A tryptophan marks one end of this site on the HTH HARE-type domain-containing protein from Halioglobus. Beside it lies a hydrophobic patch formed by helices, which gives way to polar and charged side chains. The binder is a nanobody (VHH). All structures and binding effects described here are computed, and none has been measured.

The target sequence, which may be one domain of the protein, is: MNHPLLTVTDKVMNMIRSMVCLAMRVAHRRGATSDEIADFLSDWAPDSPGVYHTGLIERALEDLMSEGKVFQAGARWYLAGAVR

The starting nanobody is: EVQLQASGGGLVQAGGSLRLSCAASRSISSLFAMGWYRQAPGKQRELVASITSGGNTLYPDSVKGRFAISRDNAENTVYLQMNSLKPEDTAVYYCNTQDFDVRDFWGQGTQVTVSS

Co-folded model of the target and the binder:
């Protein structure tokens, strides 16, 4: 586990993973860094205060990668198997 | 699972409008997001509009200002209003939903053809 179970609920983490995936679908084929994703989500959904910080985004990206939904090249993250 | 029924496609002249509808088999308030993707022959499927359960909408630059997504939770239906249509909007349009486990469910495509 890259985050203690007692500080972020599964429901919140599922929401963050879903938002990250949706944000990446908009961020063209160039990929994005975790900071770029956090900034995008913070700007796009300002009514969700404090949720989209880089640490949680990185945890979400790692979970998505373990499920085969994204991959990393250097500092940039990409959707695996482009939306067909 | 989620079943999606898309409708509203057709043939329209450039500058015209169409409205697509997508009805879901379960409450859309329990899904993370619903949206519309399109695929032209020989091209990859691309997102054209999405709306989250929280009401946030998302559009790529290619359709921003021309397309508007909305939802009706009571009808379990999402709409895509497409205005100022261009021939490059010609594609098969697919309704999609994403659940909170990042699983995608797709409807049957509906053809939109914009003549010059």

Numbering runs sequentially along each chain and follows no antibody scheme. In the starting model, the binder's CDR2 meets that tryptophan, W44, and the target's L22, V26 and F40. CDR1 rests F32 on the target's S18, M19 and L22. CDR3 sets V102 among the target's R17, C21, L64 and K69, while the binder's Y37, Q98 and D104 converge on the target's R25. Every replacement is in the binder, and each variant is compared with the parent sequence, the best design up to that point.

Given L58I in CDR2, predicted binding to the target rises. Isoleucine touches the same target residues as leucine, L22, V26, F40 and W44, and the binder's framework residue L47 gains a contact with the target's R25. Branching nearer the backbone may fit this patch better while keeping its hydrophobic character. L58I is carried forward.

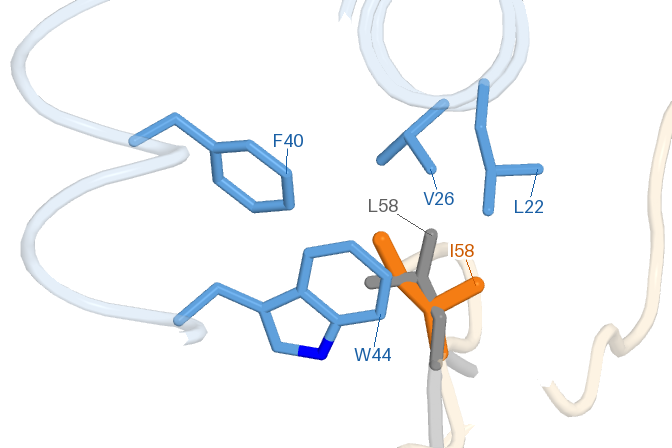
L58I is shown against the target's L22, V26, F40 and W44, with the old side chain gray, the new one orange and target residues blue. Dashes in these pictures mark polar contacts in a single prediction; the text follows the consensus of the predictions, so the two can differ.

If T52I is made, also in CDR2, binding is probably improved. Threonine lies against the target's W44 alone, whereas isoleucine also reaches M19, and the binder's N56 gains a hydrogen bond to the W44 backbone. Trading a hydroxyl for more hydrocarbon plausibly suits these nonpolar neighbors. T52I joins the parent sequence.

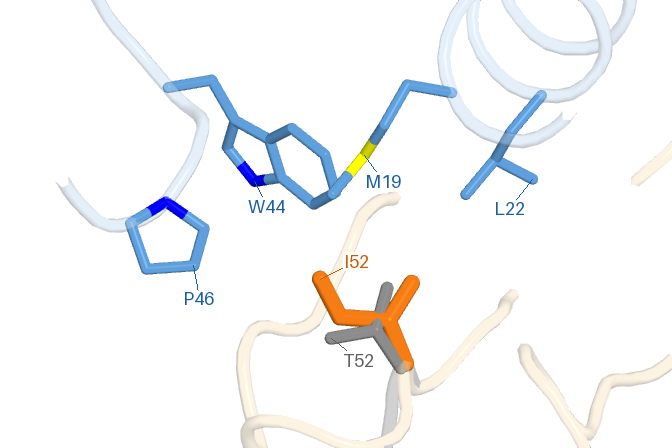
T52I is shown with the target's M19, L22, W44 and P46.

The variant with I52V, I58K, D101F and V102A, set against the parent sequence, is predicted to be a far weaker binder. It has no reliable modelled placement, so its contacts are unknown. Shrinking two hydrophobic side chains and putting a charge against the target's L22, V26 and F40 could all contribute, but the effects cannot be separated. None is kept.

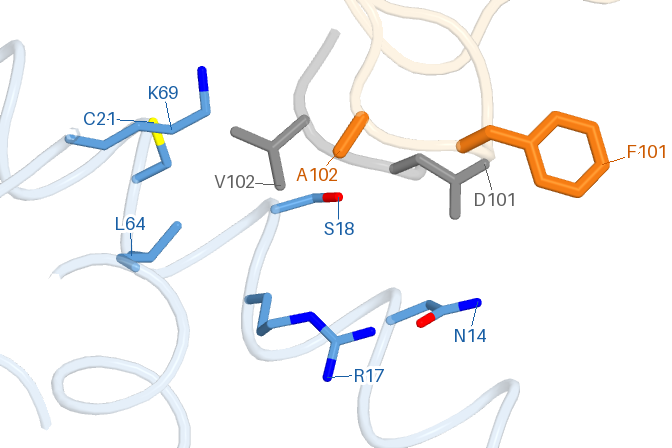
V102A and D101F are laid onto the parent's pose near the target's N14, R17, C21 and K69.

With N56F, I58Y and Y59I together, predicted binding drops steeply. In the parent, N56 hydrogen-bonds to the target's W44, I58 covers the hydrophobic patch, and Y59 only grazes the target's V26. The variant finds no dependable binding mode. Two new rings may crowd CDR2 against the target, though no single replacement can be blamed, and the parent sequence stands.

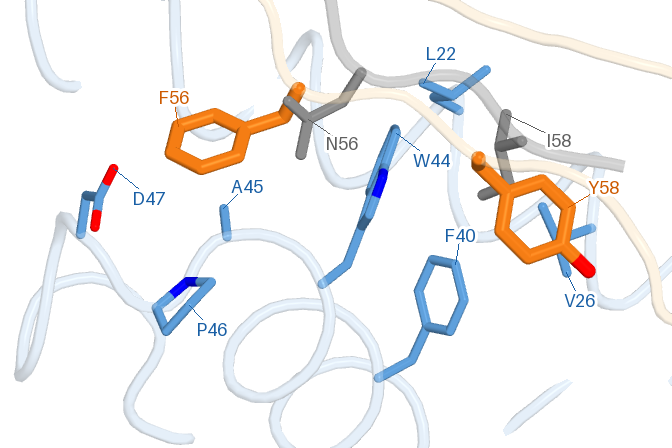
I58Y and N56F are shown with the target's L22, V26, F40 and W44 through D47.

If L31F is made in CDR1, binding is probably compromised. Neither side chain holds a steady contact with the target, so the cause appears indirect. Despite new contacts from the binder's Q44 and S50, its I52 and T57 lose theirs with the target's W44, and I58 leaves the target's F40. The variant is set aside.

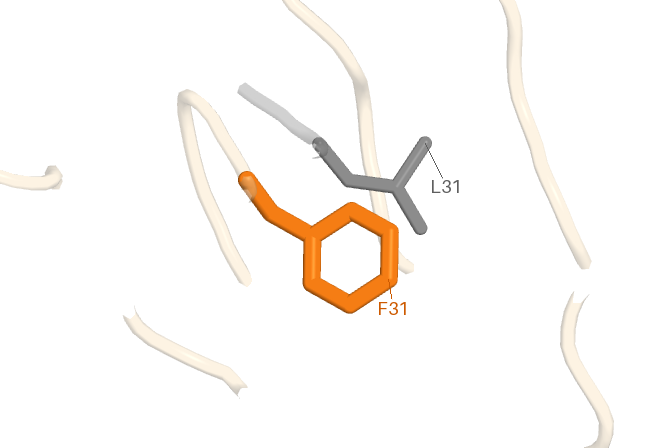
L31F is shown with no target residue close enough to draw.

The V102G variant is expected to bind far more weakly than the parent sequence. Valine nestles among the target's R17, S18, C21, L64 and K69, with a backbone hydrogen bond to K69, while glycine merely brushes S18 and K69. The binder's T57 and I58 lose contacts too, suggesting that a side chain here helps seat the whole nanobody. Valine stays.

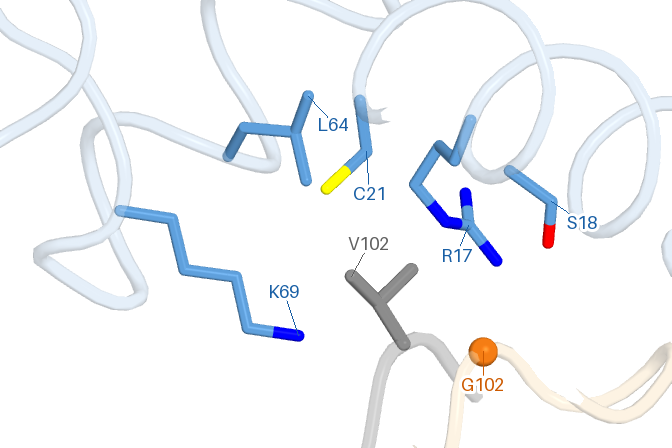
V102G is shown among the target's R17, S18, C21, L64 and K69.

Given T57V, Q98V and V102A, computed binding falls sharply. The parent's T57 hydrogen-bonds through its backbone to the target's W44, Q98 bonds to the target's S18 and R25, and V102 fills the space by the target's C21. The variant cannot be placed with confidence, perhaps because several parts of the interface change at once. It is dropped.

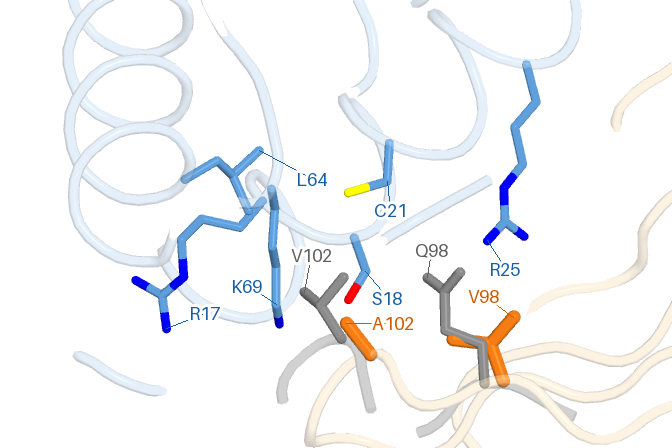
V102A and Q98V are shown with the target's R17, S18, C21, R25 and K69.

If S30D, L31F, Q98L and D101Y are made together, binding is expected to improve. In CDR3, Y101 settles against the target's N14, which aspartate hardly reaches, while L98 gives up glutamine's hydrogen bonds to the target's S18 and R25 and only skims them. Binder positions 30 and 31 still make no steady contact. The tyrosine contact is the visible gain, but the credit belongs to the set, which includes a replacement that is unfavorable alone. All four are carried forward.

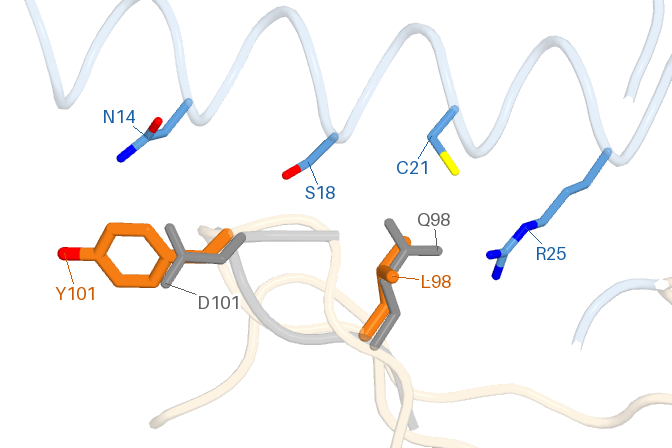
Q98L and D101Y are shown with the target's N14, S18, C21 and R25.

The variant with F32W, F100W and V102R is a stronger predicted binder than the parent sequence. W32 keeps phenylalanine's contacts with the target's S18 and M19 and adds L22, and the backbone of W100 hydrogen-bonds to the target's N14. R102 retains much of valine's packing and its backbone bond to the target's K69, adding hydrogen bonds to the target's N14 and S18 and a salt bridge with E67. Together these gains seem to outweigh the like charge of the target's nearby R17 and the loss of the binder's N56 hydrogen bond. All three enter the parent sequence.

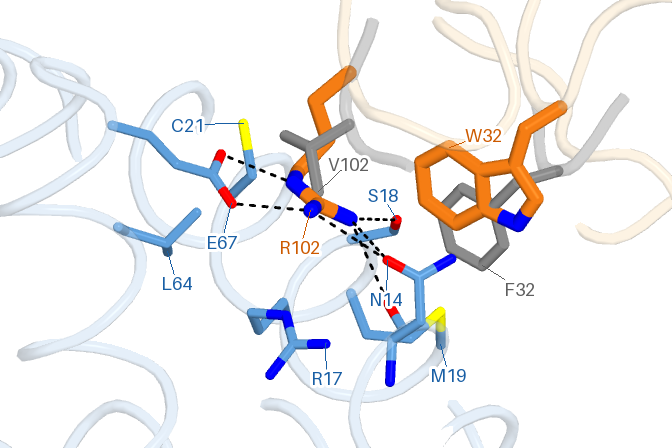
V102R and F32W are shown with the target's N14, R17, S18, M19, C21 and E67.

Given Y101N, predicted binding stays about level. Tyrosine lies against the target's N14 and asparagine scarcely touches it, so that contact appears dispensable. With no clear gain, the parent sequence keeps Y101.

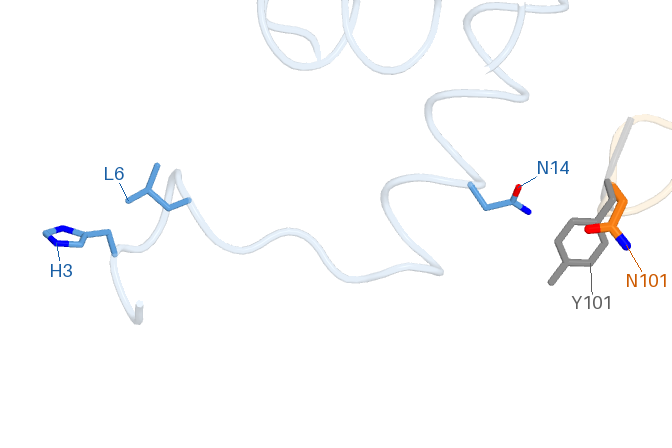
Y101N is shown near the target's H3, L6 and N14.

If Y101F is made, binding is probably severely compromised. Phenylalanine has no steady target contact, and elsewhere the binder's Y37 and L47 come off the target's V83 and V26, while R102 loses its backbone bond to the target's K69. Since asparagine is tolerated, losing the N14 contact is an unlikely explanation. The position may prefer a polar group, but the contacts do not explain so large an effect. Tyrosine stays.

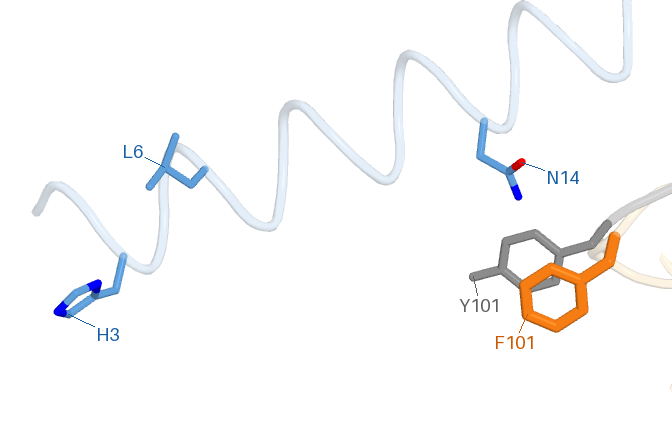
Y101F is shown near the target's H3, L6 and N14.

Set against the parent sequence, the variant with W32F, S50T, I58M and N96P is modelled as a much weaker binder. The parent's W32, S50 and I58 all touch the target's L22, and the variant has no trustworthy placement. Packing around L22 may be upset, or proline may distort the base of CDR3. The causes stay entangled, and none of the four is kept.

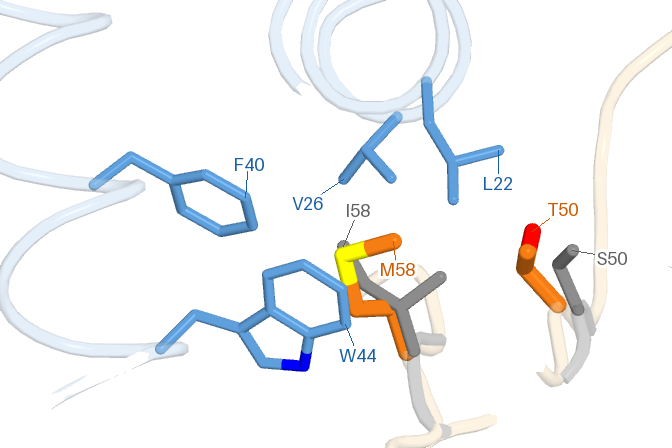
I58M and S50T are laid onto the parent's pose by the target's L22, V26, F40 and W44.

With Y101D, computed binding is essentially unchanged. Aspartate, the starting residue, makes no lasting contact in place of tyrosine's with the target's N14. This fits a tolerance for polar groups here and suggests that the present design owes little to D101Y. The parent sequence stays as it is.

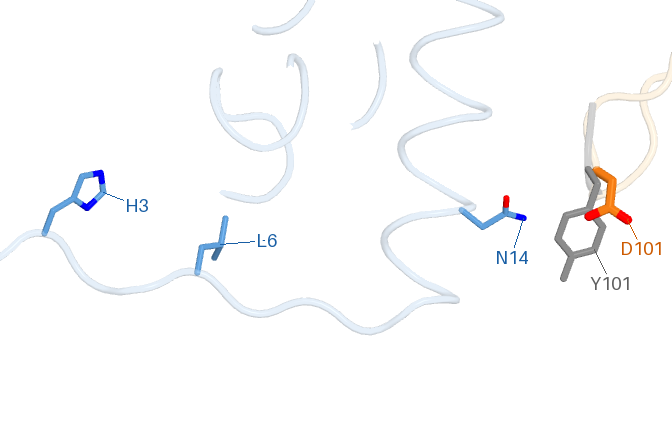
Y101D is shown near the target's H3, L6 and N14.

If D104G is made in CDR3, binding is expected to suffer greatly. The parent's aspartate forms salt bridges with the target's R25 and K69, and without it no convincing complex emerges. The lost charge pairing is the likely cause, although glycine may also loosen the loop. D104 is retained.

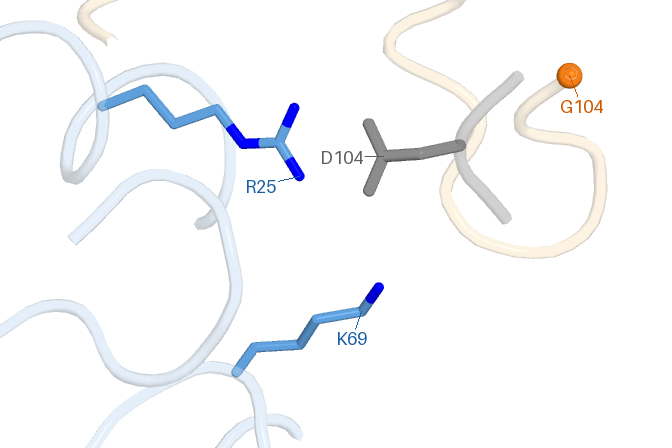
D104G is laid onto the parent's pose beside the target's R25 and K69.

The S50K variant is predicted to be a far weaker binder than the parent sequence. The small CDR2 serine sits against the target's L22, and with lysine the nanobody has no settled position. A long, positive side chain probably lacks room there and may be repelled by the target's R25. Serine stays.

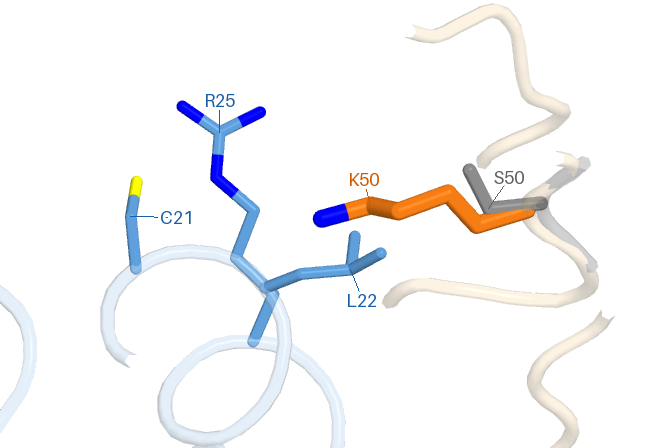
S50K is laid onto the parent's pose beside the target's C21, L22 and R25.

Given R102V, predicted binding drops. Valine still touches the target's R17, S18, C21 and K69, but arginine's hydrogen bonds and its salt bridge with the target's E67 are gone. The binder's N56 and D99 gain hydrogen bonds, while its T57 and I58 lose contacts. This reversal isolates a benefit from arginine, plausibly its reach to polar partners, and R102 is kept.

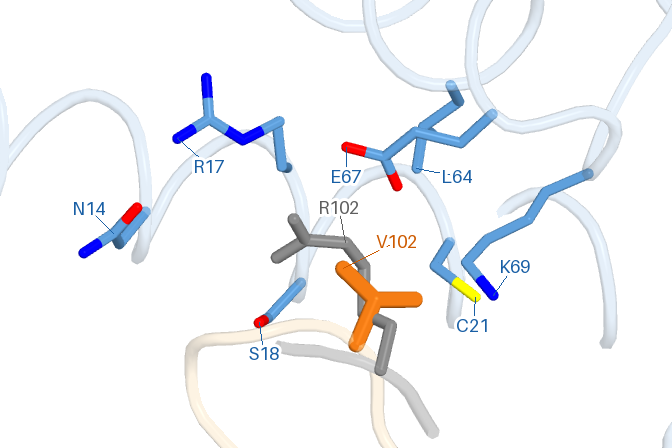
R102V is shown among the target's N14, R17, S18, C21, E67 and K69.

If T57M is made, binding is probably badly impaired. The parent's hydrogen bond to the target's W44 uses the backbone, which methionine also has, so the contacts do not explain why the variant lacks a reliable placement. Threonine may help hold CDR2 in shape, and it is retained.

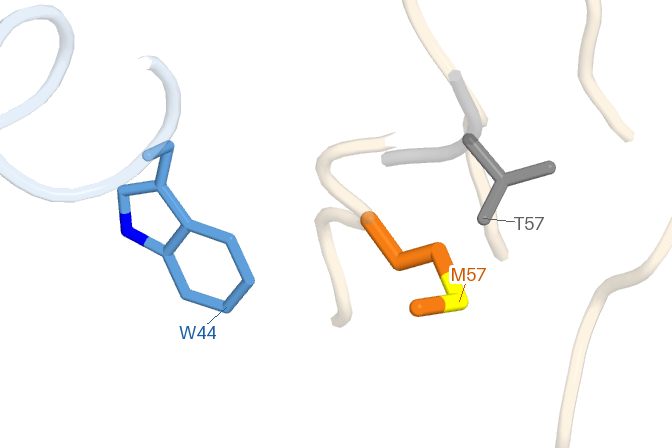
T57M is shown beside the target's W44.

The variant with I58V, Y101S and D104W, compared with the parent sequence, is a far weaker predicted binder. Its position on the target is uncertain. Removing the aspartate that pairs with the target's R25 and K69 could be enough, judging by D104G, but the smaller side chains at binder positions 58 and 101 may also contribute. None is carried forward.

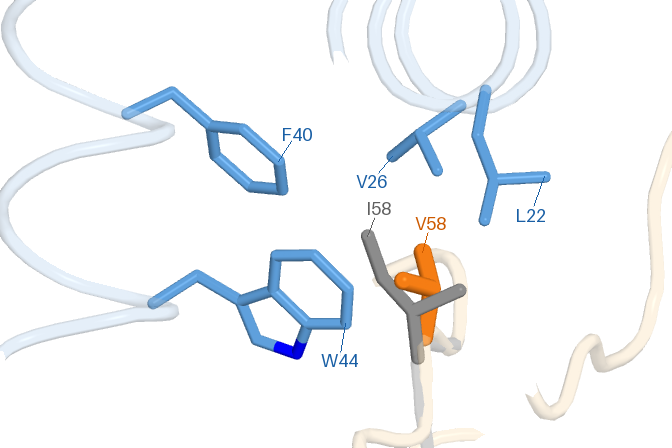
I58V is laid onto the parent's pose by the target's L22, V26, F40 and W44.

With N56V, modelled binding falls steeply. In this parent the asparagine only grazes the target's W44, yet the variant yields no dependable complex, so direct contacts do not account for the result. A branched, nonpolar residue may disturb the CDR2 turn. N56 stays.

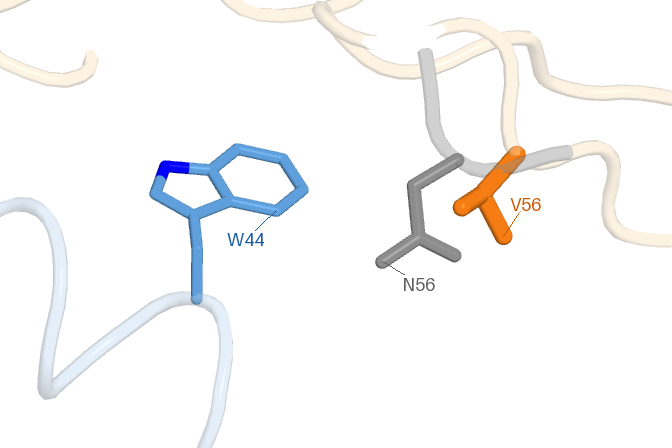
N56V is shown beside the target's W44.

The best design overall carries S30D, L31F, F32W, T52I, L58I, Q98L, F100W, D101Y and V102R. It is predicted to bind far better than the starting nanobody, and its interface is modelled with confidence.

Its sequence is: EVQLQASGGGLVQAGGSLRLSCAASRSISDFWAMGWYRQAPGKQRELVASIISGGNTIYPDSVKGRFAISRDNAENTVYLQMNSLKPEDTAVYYCNTLDWYRRDFWGQGTQVTVSS

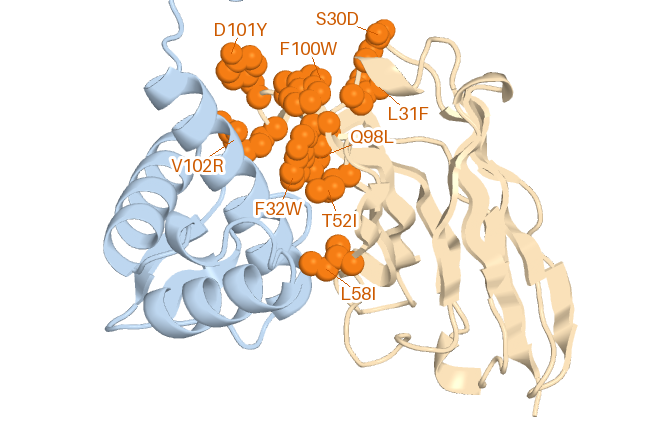
The whole final complex is shown with the target pale blue, the binder pale orange and the side chains that differ from the start as orange spheres.

The predictions favor a binder that covers the target's M19, L22, V26, F40 and W44 with closely fitted hydrophobic side chains: isoleucine at binder positions 52 and 58, and an aromatic at 32, where tryptophan is supported only as part of a group. On the polar side they favor arginine at 102, which packs by the target's C21 while reaching N14, S18 and E67, and aspartate at 104 to pair with the target's R25 and K69. The binder's framework residues Y37, L47 and W106 complete the surface over the target's R25, V26 and V83, though no replacement tests them.

The predictions also favor leaving the binder's S50, N56 and T57 in place, even where their contacts look minor. Position 101 accepts tyrosine, asparagine or aspartate, but not phenylalanine. The changes to avoid are a long, charged side chain at 50, stripping the side chain from 102 and removing the acid at 104, along with, on the weaker evidence of combined replacements, lysine or tyrosine at 58.